The nanobody covers a patch of the bacillithiol system protein YtxJ where helices meet loops. A cysteine, a proline and an isoleucine form a small hydrophobic surface there, bordered by histidines, serines and charged side chains. All structures and binding outcomes described here are computational predictions, and none has been measured.

Target sequence: MHKISTVEEFEEILQKGKQFAFLKHSTTCPISAHAYEEYTAFAHEHEEVPTYYLHVQEARPLSAHIAETFNIKHESPQVFVFENGEPKWNASHSNITSGALTEQTQK

Starting nanobody: QWQLVESGGGLVQAGGSLRLSCTASGFTSRIDDMGWYRQTAGNEREWVAFIDTGGGAIYADSVEGRFTISRDNAKNTVYLQMNSLKPEDTAVYYCAAEVWDEEELDQDMYWGQGTPVTVSS

Here is the predicted structure of the unmutated complex.
């Protein structure tokens, strides 16, 4: 799992067009900490899927950029699966599970 | 002016029960997750239970199976049913709410004043 903090870093990943997962993580919230554990479990089980995250408190411009670019309401925690430069799927709060990530990345 | 108002704390015997409640009012922004932390003397606050707007709940290992969190979204109220209380549950219990901050484009945690719970052996 790789932390990114800037729009430039995110756009470089997006331009590759490959499938990847991306988590908006709040470092101050227990539900976000639980979602991070689920995301970590997914990343360990499916090492073939590139996994990235940001800390919302440290990367507000990037967090806002994602919401604006794809017209998807900001949530925290929030996870995305991107394919071909587009968000295929997203979930927030307690809906962030390793099972849901597996379903969305392995079909 | 926003408020988080806790109630339901007090003194109880080990093995007993208490029900905490916390009502959020005066917030002009979206309230997301709500829950409870607790703090014992000389230690950092630790999270106890949190619940999202859809009813998904998480519990700290030390309380799972004994405590139940619930919320009433219409009343912006969160509840903590504490059963099978132990002396080690003695702490000040703080209501907490995660609120979306439109100005900062971020979510922040807001805290109540705390309600003391004492579990006697």
């Amino acid at each position: 799992m790789h932390k990114i903090s800037t729009v430039e870093e995110f756009e470089e990943i997006l331009q590759k067009g490959k499938q990847f997962a991306f988590l908006k993580h709040s470092t101050t919230c227990p539900i976000s900490a639980h979602a991070y554990e689920e995301y970590t479990a997914f990343a360990h089980e499916h090492e073939e899927v590139p996994t990235y995250y940001l800390h919302v408190q440290e990367a507000r411009p990037l967090s806002a950029h994602i919401a604006e670019t794809f017209n998807i309401k900001h949530e925290s925690p929030q996870v995305f699966v991107f394919e071909n430069g587009e968000p295929k799927w997203n979930a927030s709060h307690s809906n962030i599970t390793s099972g849901a990530l597996t379903e969305q990345t392995q079909k | 002016q926003w408020q988080l108002v806790e109630s339901g704390g007090g003194l109880v015997q080990a093995g007993g029960s208490l029900r905490l409640s916390c009502t959020a009012s005066g917030f002009t922004s979206r309230i997301d997750d709500m829950g409870w932390y607790r703090q014992t003397a000389g230690n950092e606050r630790e999270w106890v239970a949190f619940i999202d707007t859809g009813g998904g709940a998480i519990y700290a290992d030390s309380v799972e199976g004994r405590f139940t969190i619930s919320r009433d979204n219409a009343k912006n109220t969160v509840y903590l049913q504490m059963n099978s209380l132990k002396p080690e549950d003695t702490a000040v219990y703080y209501c907490a709410a995660e609120v979306w901050d439109e100005e900062e484009l971020d979510q922040d945690m807001y805290w109540g004043q705390g309600t003391p719970v004492t579990v006697s052996s």

Residues are numbered sequentially along each chain, without an antibody numbering scheme. Initially, the binder's CDR2 lies against target Pro30, Ile31, His93 and Ser94, CDR1 reaches from Ile31 to Glu75, and CDR3 meets Cys29, Arg60 and His74. Each step is made from, and compared with, the best design so far, called the baseline.

The first step, p.Gln107Glu in CDR3, is predicted to leave the stability of the complex about unchanged. The glutamine only grazes target Gln57, His74 and Ser76, and the glutamate sits just as loosely by His74, Glu75 and Ser76. With so little engagement, the added charge appears to matter little, and glutamine stays.

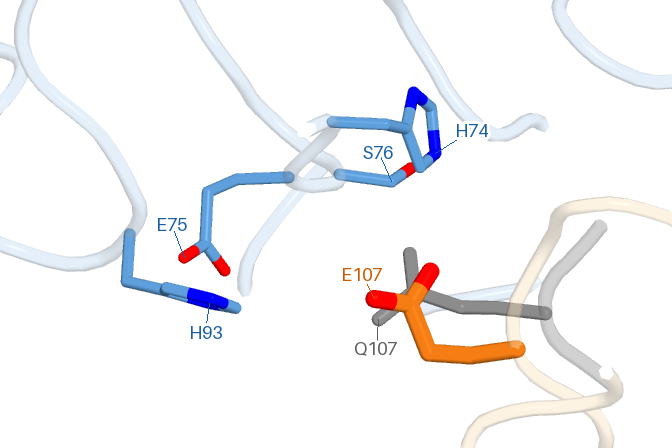
The p.Gln107Glu site, with the old side chain in gray, the new one in orange, and target His74, Glu75, Ser76 and His93 in blue. Here and below, any dashes link polar atoms that lie close in one sampled model; a bond that most other predictions lack is treated as absent in the text.

In CDR2, p.Phe50Ile/p.Asp52Ala is predicted to destabilize the complex greatly. Binder Phe50 rests on target Pro30 and Ile31, while Asp52 lies against His93 and hydrogen-bonds to the backbone and side chain of Ser94. The variant cannot be placed reliably. Isoleucine offers less surface and alanine lacks hydrogen-bonding groups, so either could be responsible.

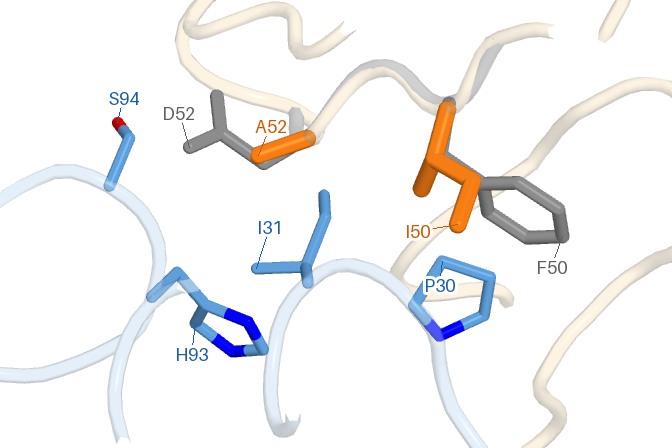
The p.Phe50Ile/p.Asp52Ala variant overlaid on the baseline pose, beside target Pro30, Ile31, His93 and Ser94.

Another CDR2 pair, p.Ile51Trp/p.Ile58Gln, brings a large predicted destabilization. Binder Ile51 hardly reaches target Ile31, whereas Ile58 covers Pro30, Ile31 and His34. No dependable binding geometry emerges. Glutamine may suit that largely nonpolar surface poorly, or the bulky tryptophan may distort the loop.

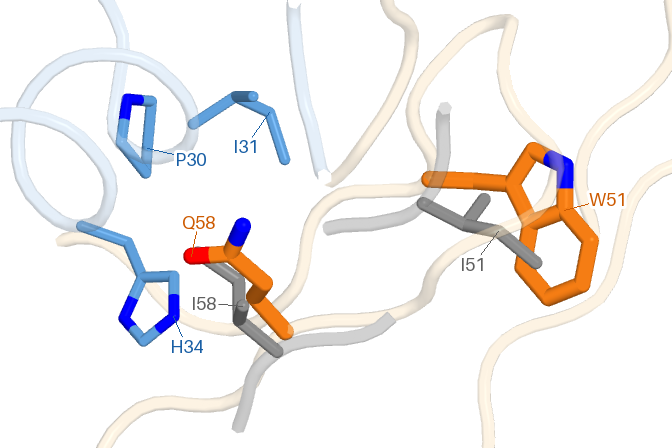
The p.Ile51Trp/p.Ile58Gln substitutions with target Pro30, Ile31 and His34.

With p.Arg30Lys in CDR1, predicted stability holds about level. The binder's arginine forms a salt bridge with target Glu75 while sitting near the positive Lys73. Lysine keeps that like-charged neighbor and loses the bridge, which suggests that the bridge itself is dispensable in this design. The baseline retains arginine.

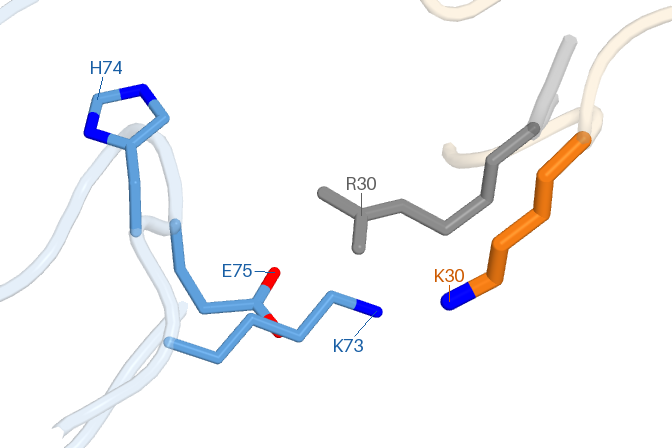
Target Lys73, His74 and Glu75 around p.Arg30Lys.

Combining CDR2 and CDR3 substitutions in p.Phe50Trp/p.Asp106Ala is predicted to destabilize the complex severely. Tryptophan enlarges the ring that meets target Pro30 and Ile31, and alanine removes the carboxylate paired with target Arg60. Without a trustworthy model of the variant, crowding cannot be told apart from lost contact with Arg60.

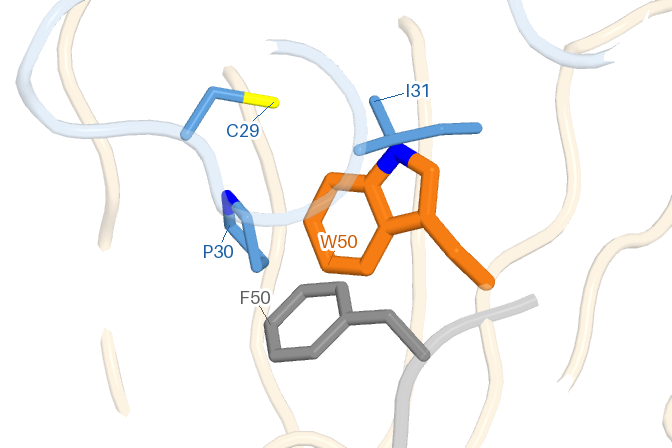
The p.Phe50Trp substitution beside target Cys29, Pro30 and Ile31.

The CDR3 substitution p.Glu98Asp is predicted to stabilize the complex, and it enters the baseline. Both side chains lie against target Cys29, so the contacts do not explain the gain. Aspartate carries the same charge on a chain one methylene shorter, which may fit the space more easily.

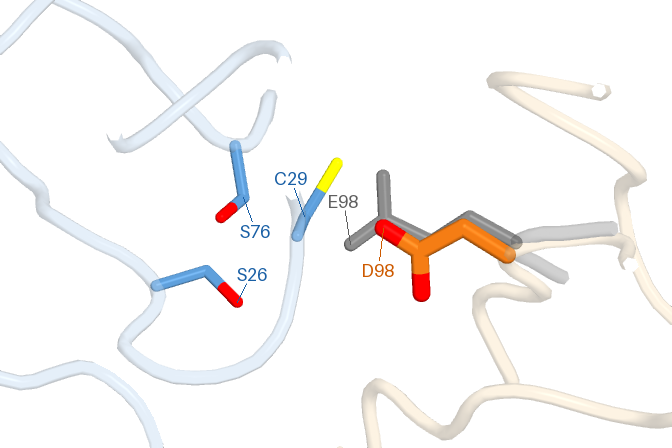
The p.Glu98Asp site with target Ser26, Cys29 and Ser76.

Back in CDR1, p.Arg30Asp sharply lowers predicted stability. In the new baseline, binder Arg30 leans on target Lys73, hydrogen-bonds to the His74 backbone and pairs with Glu75. The variant has no reliable placement. Since lysine is tolerated in the earlier step, a plausible cause is the short, negative side chain, which could repel Glu75, an acid already close to binder Asp32.

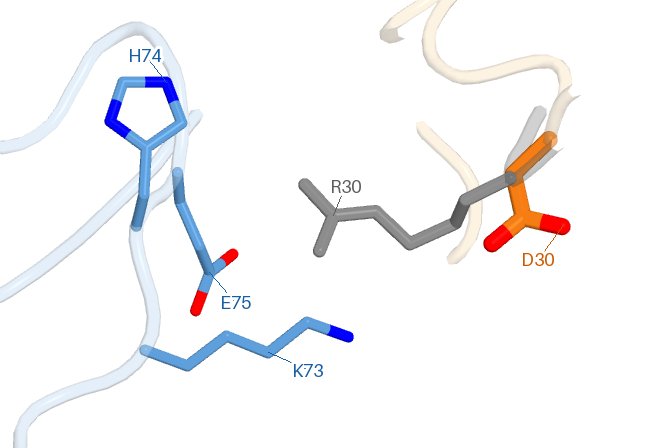
The p.Arg30Asp substitution near target Lys73, His74 and Glu75.

The step p.Asp33Glu/p.Asp52Asn, spanning CDR1 and CDR2, is predicted to be strongly destabilizing. Binder Asp33 contacts target Cys29 and Ile31 and hydrogen-bonds to His93, while Asp52 engages His93 and Ser94. The new contacts are too uncertain to describe. Both substitutions look conservative, but extra length or an amide in place of a carboxylate can upset closely fitted hydrogen bonds.

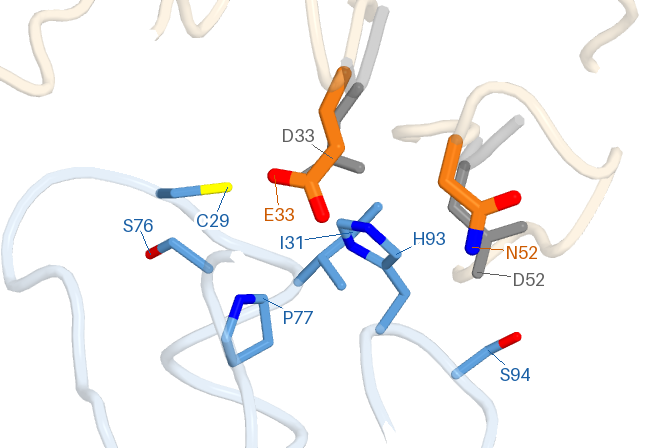
The p.Asp33Glu/p.Asp52Asn pair among target Cys29, Ile31, Ser76, His93 and Ser94.

Next, p.Leu105Phe in CDR3 makes little difference to predicted stability and is not adopted. Leucine touches target Ala64, and its backbone hydrogen-bonds to Arg60. Phenylalanine spreads over Ser63, Ala64 and His74 but gives up that bond, so gain and loss may cancel.

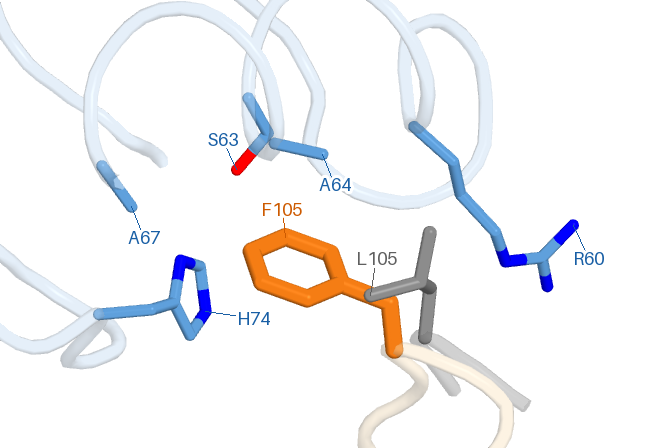
Target Arg60, Ser63, Ala64 and His74 around p.Leu105Phe.

A large destabilization is predicted for p.Phe50Tyr/p.Gln107Thr, in CDR2 and CDR3. Tyrosine keeps target Ile31 but loses Pro30, and threonine makes no lasting contact where glutamine has only marginal ones. Elsewhere, binder Arg30 loses its bonds to target His74 and Glu75, and binder Leu105 its bond to Arg60, although binder Glu104 gains a salt bridge to that arginine. The added hydroxyl may shift the whole binder, but its effect is not isolated.

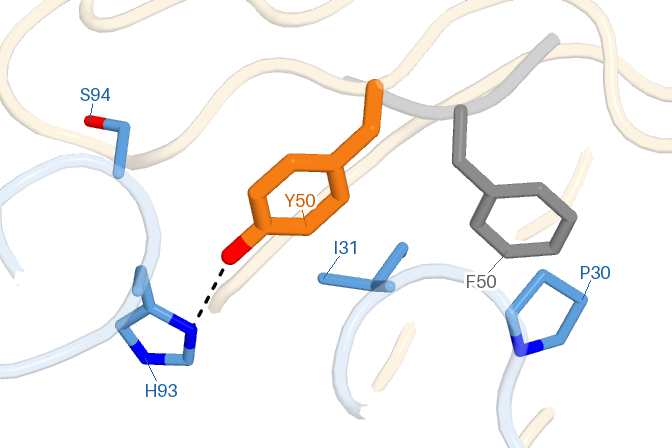
The p.Phe50Tyr site with target Pro30, Ile31, His93 and Ser94.

In CDR3, p.Trp100Tyr is predicted to be roughly neutral. Either ring rests against target His74, and with tyrosine present, binder Gln107 gains a hydrogen bond to that histidine. The smaller aromatic seems sufficient, but the baseline keeps tryptophan.

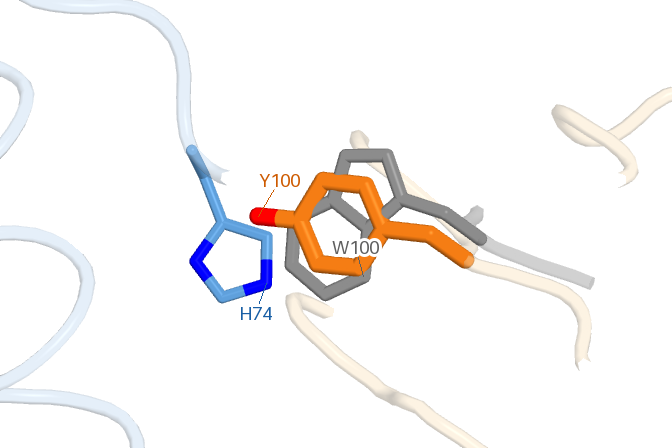
The p.Trp100Tyr substitution next to target His74.

On its own, p.Asp52Ser in CDR2 is predicted to destabilize the complex greatly. The aspartate's contacts with target His93 and Ser94 give way to a model with no dependable orientation. Serine is shorter and uncharged. Together with the alanine and asparagine variants, this suggests that the target loop needs both the reach and the charge of aspartate.

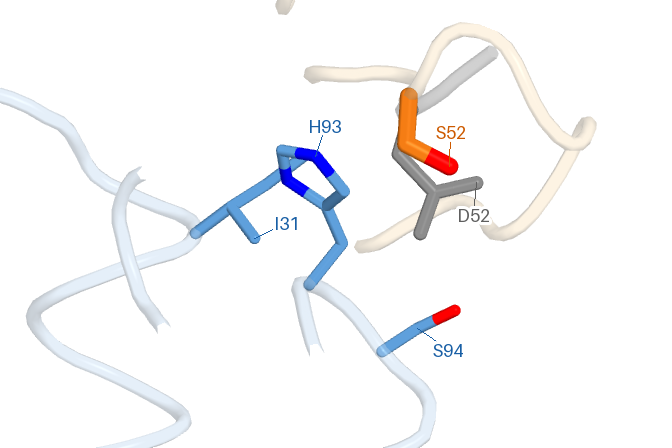
Target Ile31, His93 and Ser94 around p.Asp52Ser.

The CDR1 and CDR3 pair p.Asp33Asn/p.Asp106Leu is predicted to stabilize the complex, and both substitutions are carried forward. Binder Asn33 still contacts target Cys29 and Ile31, but hydrogen-bonds to the Ser76 backbone instead of His93. Leu106 replaces a salt bridge to target Arg60 with packing against it. Binder Gln107 also gains a bond to His74, while Leu105 loses its bond to Arg60. Shedding charges may lower the cost of removing water from the interface, though neither substitution can be credited alone.

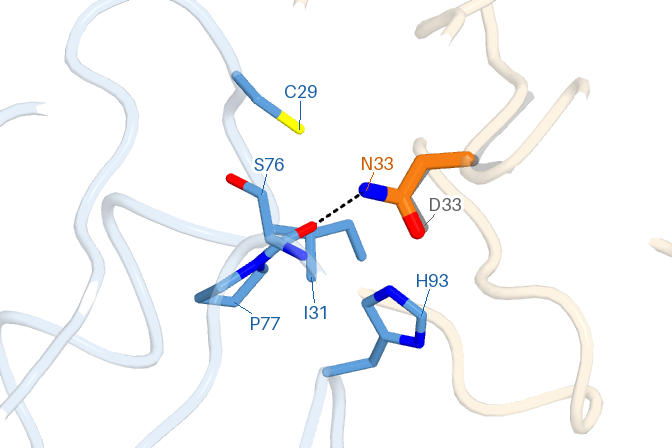
The p.Asp33Asn site with target Cys29, Ile31, Ser76, Pro77 and His93.

Now made together in CDR3, p.Trp100Tyr/p.Leu105Phe raises predicted stability and becomes the baseline. Like their predecessors, Tyr100 meets target His74 and Phe105 meets Ala64, while binder Gln107 newly settles against target Val56. Each substitution is about neutral alone on the previous baseline, so the benefit may depend on their pairing or on Asn33 and Leu106.

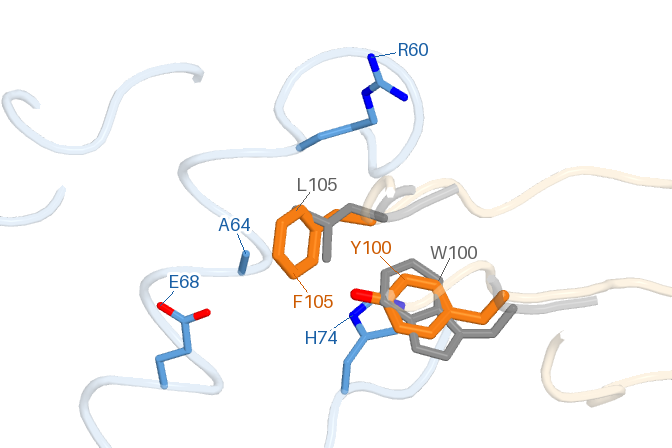
The p.Trp100Tyr/p.Leu105Phe pair beside target Arg60, Ala64, Glu68 and His74.

Also in CDR3, p.Asp98Trp/p.Met109Trp is predicted to destabilize the complex severely. Both original side chains sit against target Cys29, and the variant cannot be positioned with confidence. There is probably too little room for a pair of indole rings around that cysteine.

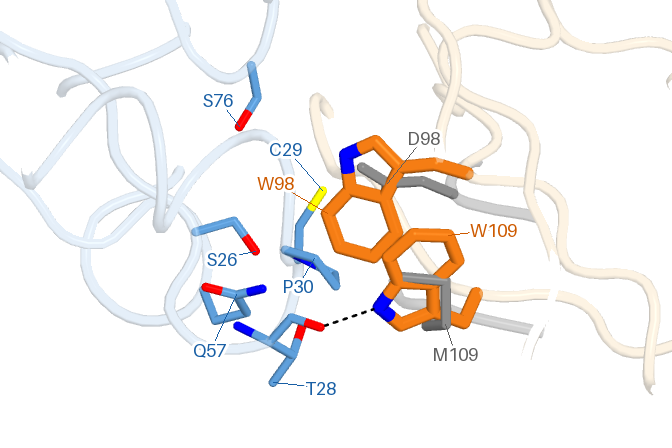
Target Thr28, Cys29, Pro30, Gln57 and Ser76 around p.Asp98Trp/p.Met109Trp.

Repeated on the present baseline, p.Gln107Glu causes a large predicted destabilization. Binder Gln107 now fits against target Val56 and Ser76 and hydrogen-bonds to His74. Glutamate bonds to His74 and Ser76 but loses the packing. Binder Glu104 also loses its backbone bond to target Arg60, while Asp32 gains a bond to His93. A charge tolerated when this position is loosely engaged may be costly once it is more enclosed, so a neutral result need not transfer between baselines.

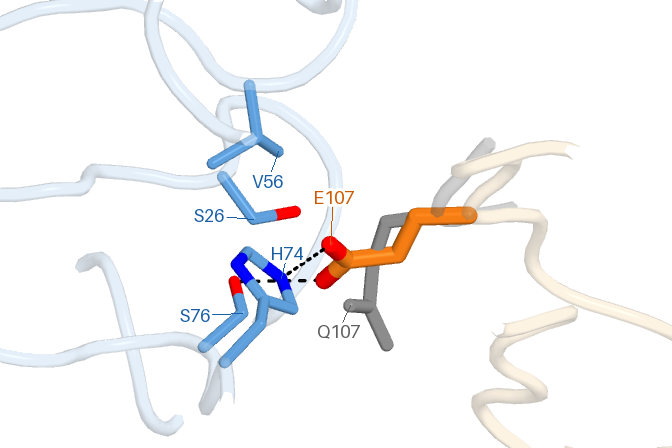
The p.Gln107Glu site with target Ser26, Val56, His74 and Ser76.

With p.Arg30Thr/p.Tyr100Asn, in CDR1 and CDR3, the complex is predicted to be far less stable. Threonine keeps none of the arginine's contacts with target Lys73, His74 and Glu75, and asparagine trades ring packing on His74 for a bond to its backbone. Binder Asp32 leaves Glu75 for His93 and binder Glu102 pairs with Lys73, but Asn33 loses its bond to Ser76 and Gln107 its contact with Val56. The new polar contacts apparently cannot offset the losses.

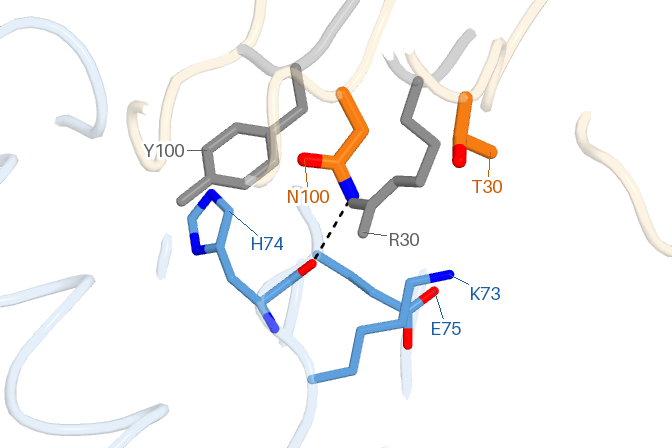
The p.Arg30Thr/p.Tyr100Asn pair near target Lys73, His74 and Glu75.

The step p.Ile58Arg/p.Tyr100Arg, in CDR2 and CDR3, is predicted to destabilize the complex greatly. It replaces the isoleucine on target Pro30, Ile31 and His34 and the ring on His74, and no credible bound arrangement results. Long, charged side chains probably reproduce that packing poorly, though either substitution could dominate.

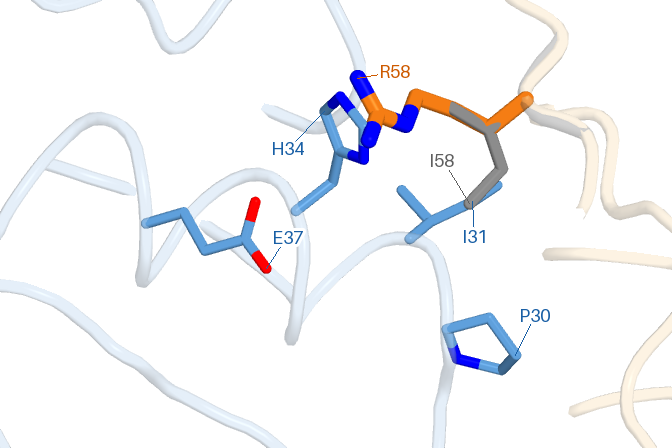
The p.Ile58Arg substitution overlaid on the baseline pose, with target Pro30, Ile31, His34 and Glu37.

The best design overall carries p.Asp33Asn/p.Glu98Asp/p.Trp100Tyr/p.Leu105Phe/p.Asp106Leu. It is predicted to form a far more stable complex than the starting nanobody, with moderate confidence in the modelled interface.

Final nanobody: QWQLVESGGGLVQAGGSLRLSCTASGFTSRIDNMGWYRQTAGNEREWVAFIDTGGGAIYADSVEGRFTISRDNAKNTVYLQMNSLKPEDTAVYYCAADVYDEEEFLQDMYWGQGTPVTVSS

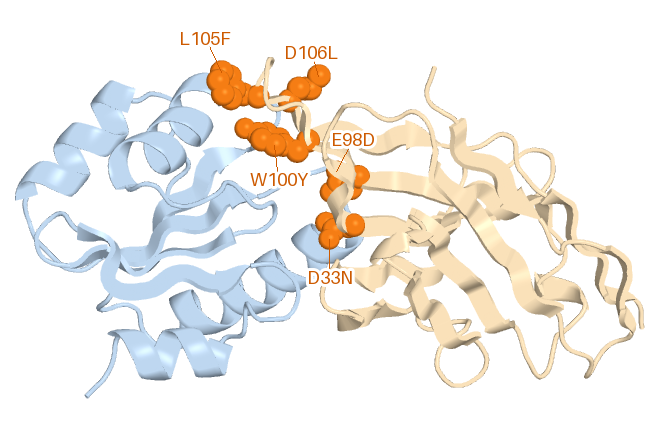
The final complex, with the target in pale blue, the binder in pale orange and the substituted side chains as orange spheres.

Against this surface of YtxJ, the predictions favor hydrophobic cover for target Pro30 and Ile31, supplied by binder Phe50 and Ile58, with framework Trp47 also on the proline. They favor aspartate at binder position 52 for target His93 and Ser94, and compact Asn33 and Asp98 alongside Met109 at target Cys29. A long, positive side chain suits binder position 30, near target Glu75. In CDR3, the preferred combination is an aromatic residue at 100 against target His74, phenylalanine at 105 on Ala64, leucine at 106 along Arg60, and neutral glutamine at 107 among Val56, His74 and Ser76.

The predictions argue most directly against aspartate at binder position 30, serine at 52, and glutamate at 107 once that position is closely packed. Paired substitutions also counsel against replacing Phe50, putting polar or charged residues at 58, removing the ring at 100, or crowding target Cys29 with bulky side chains.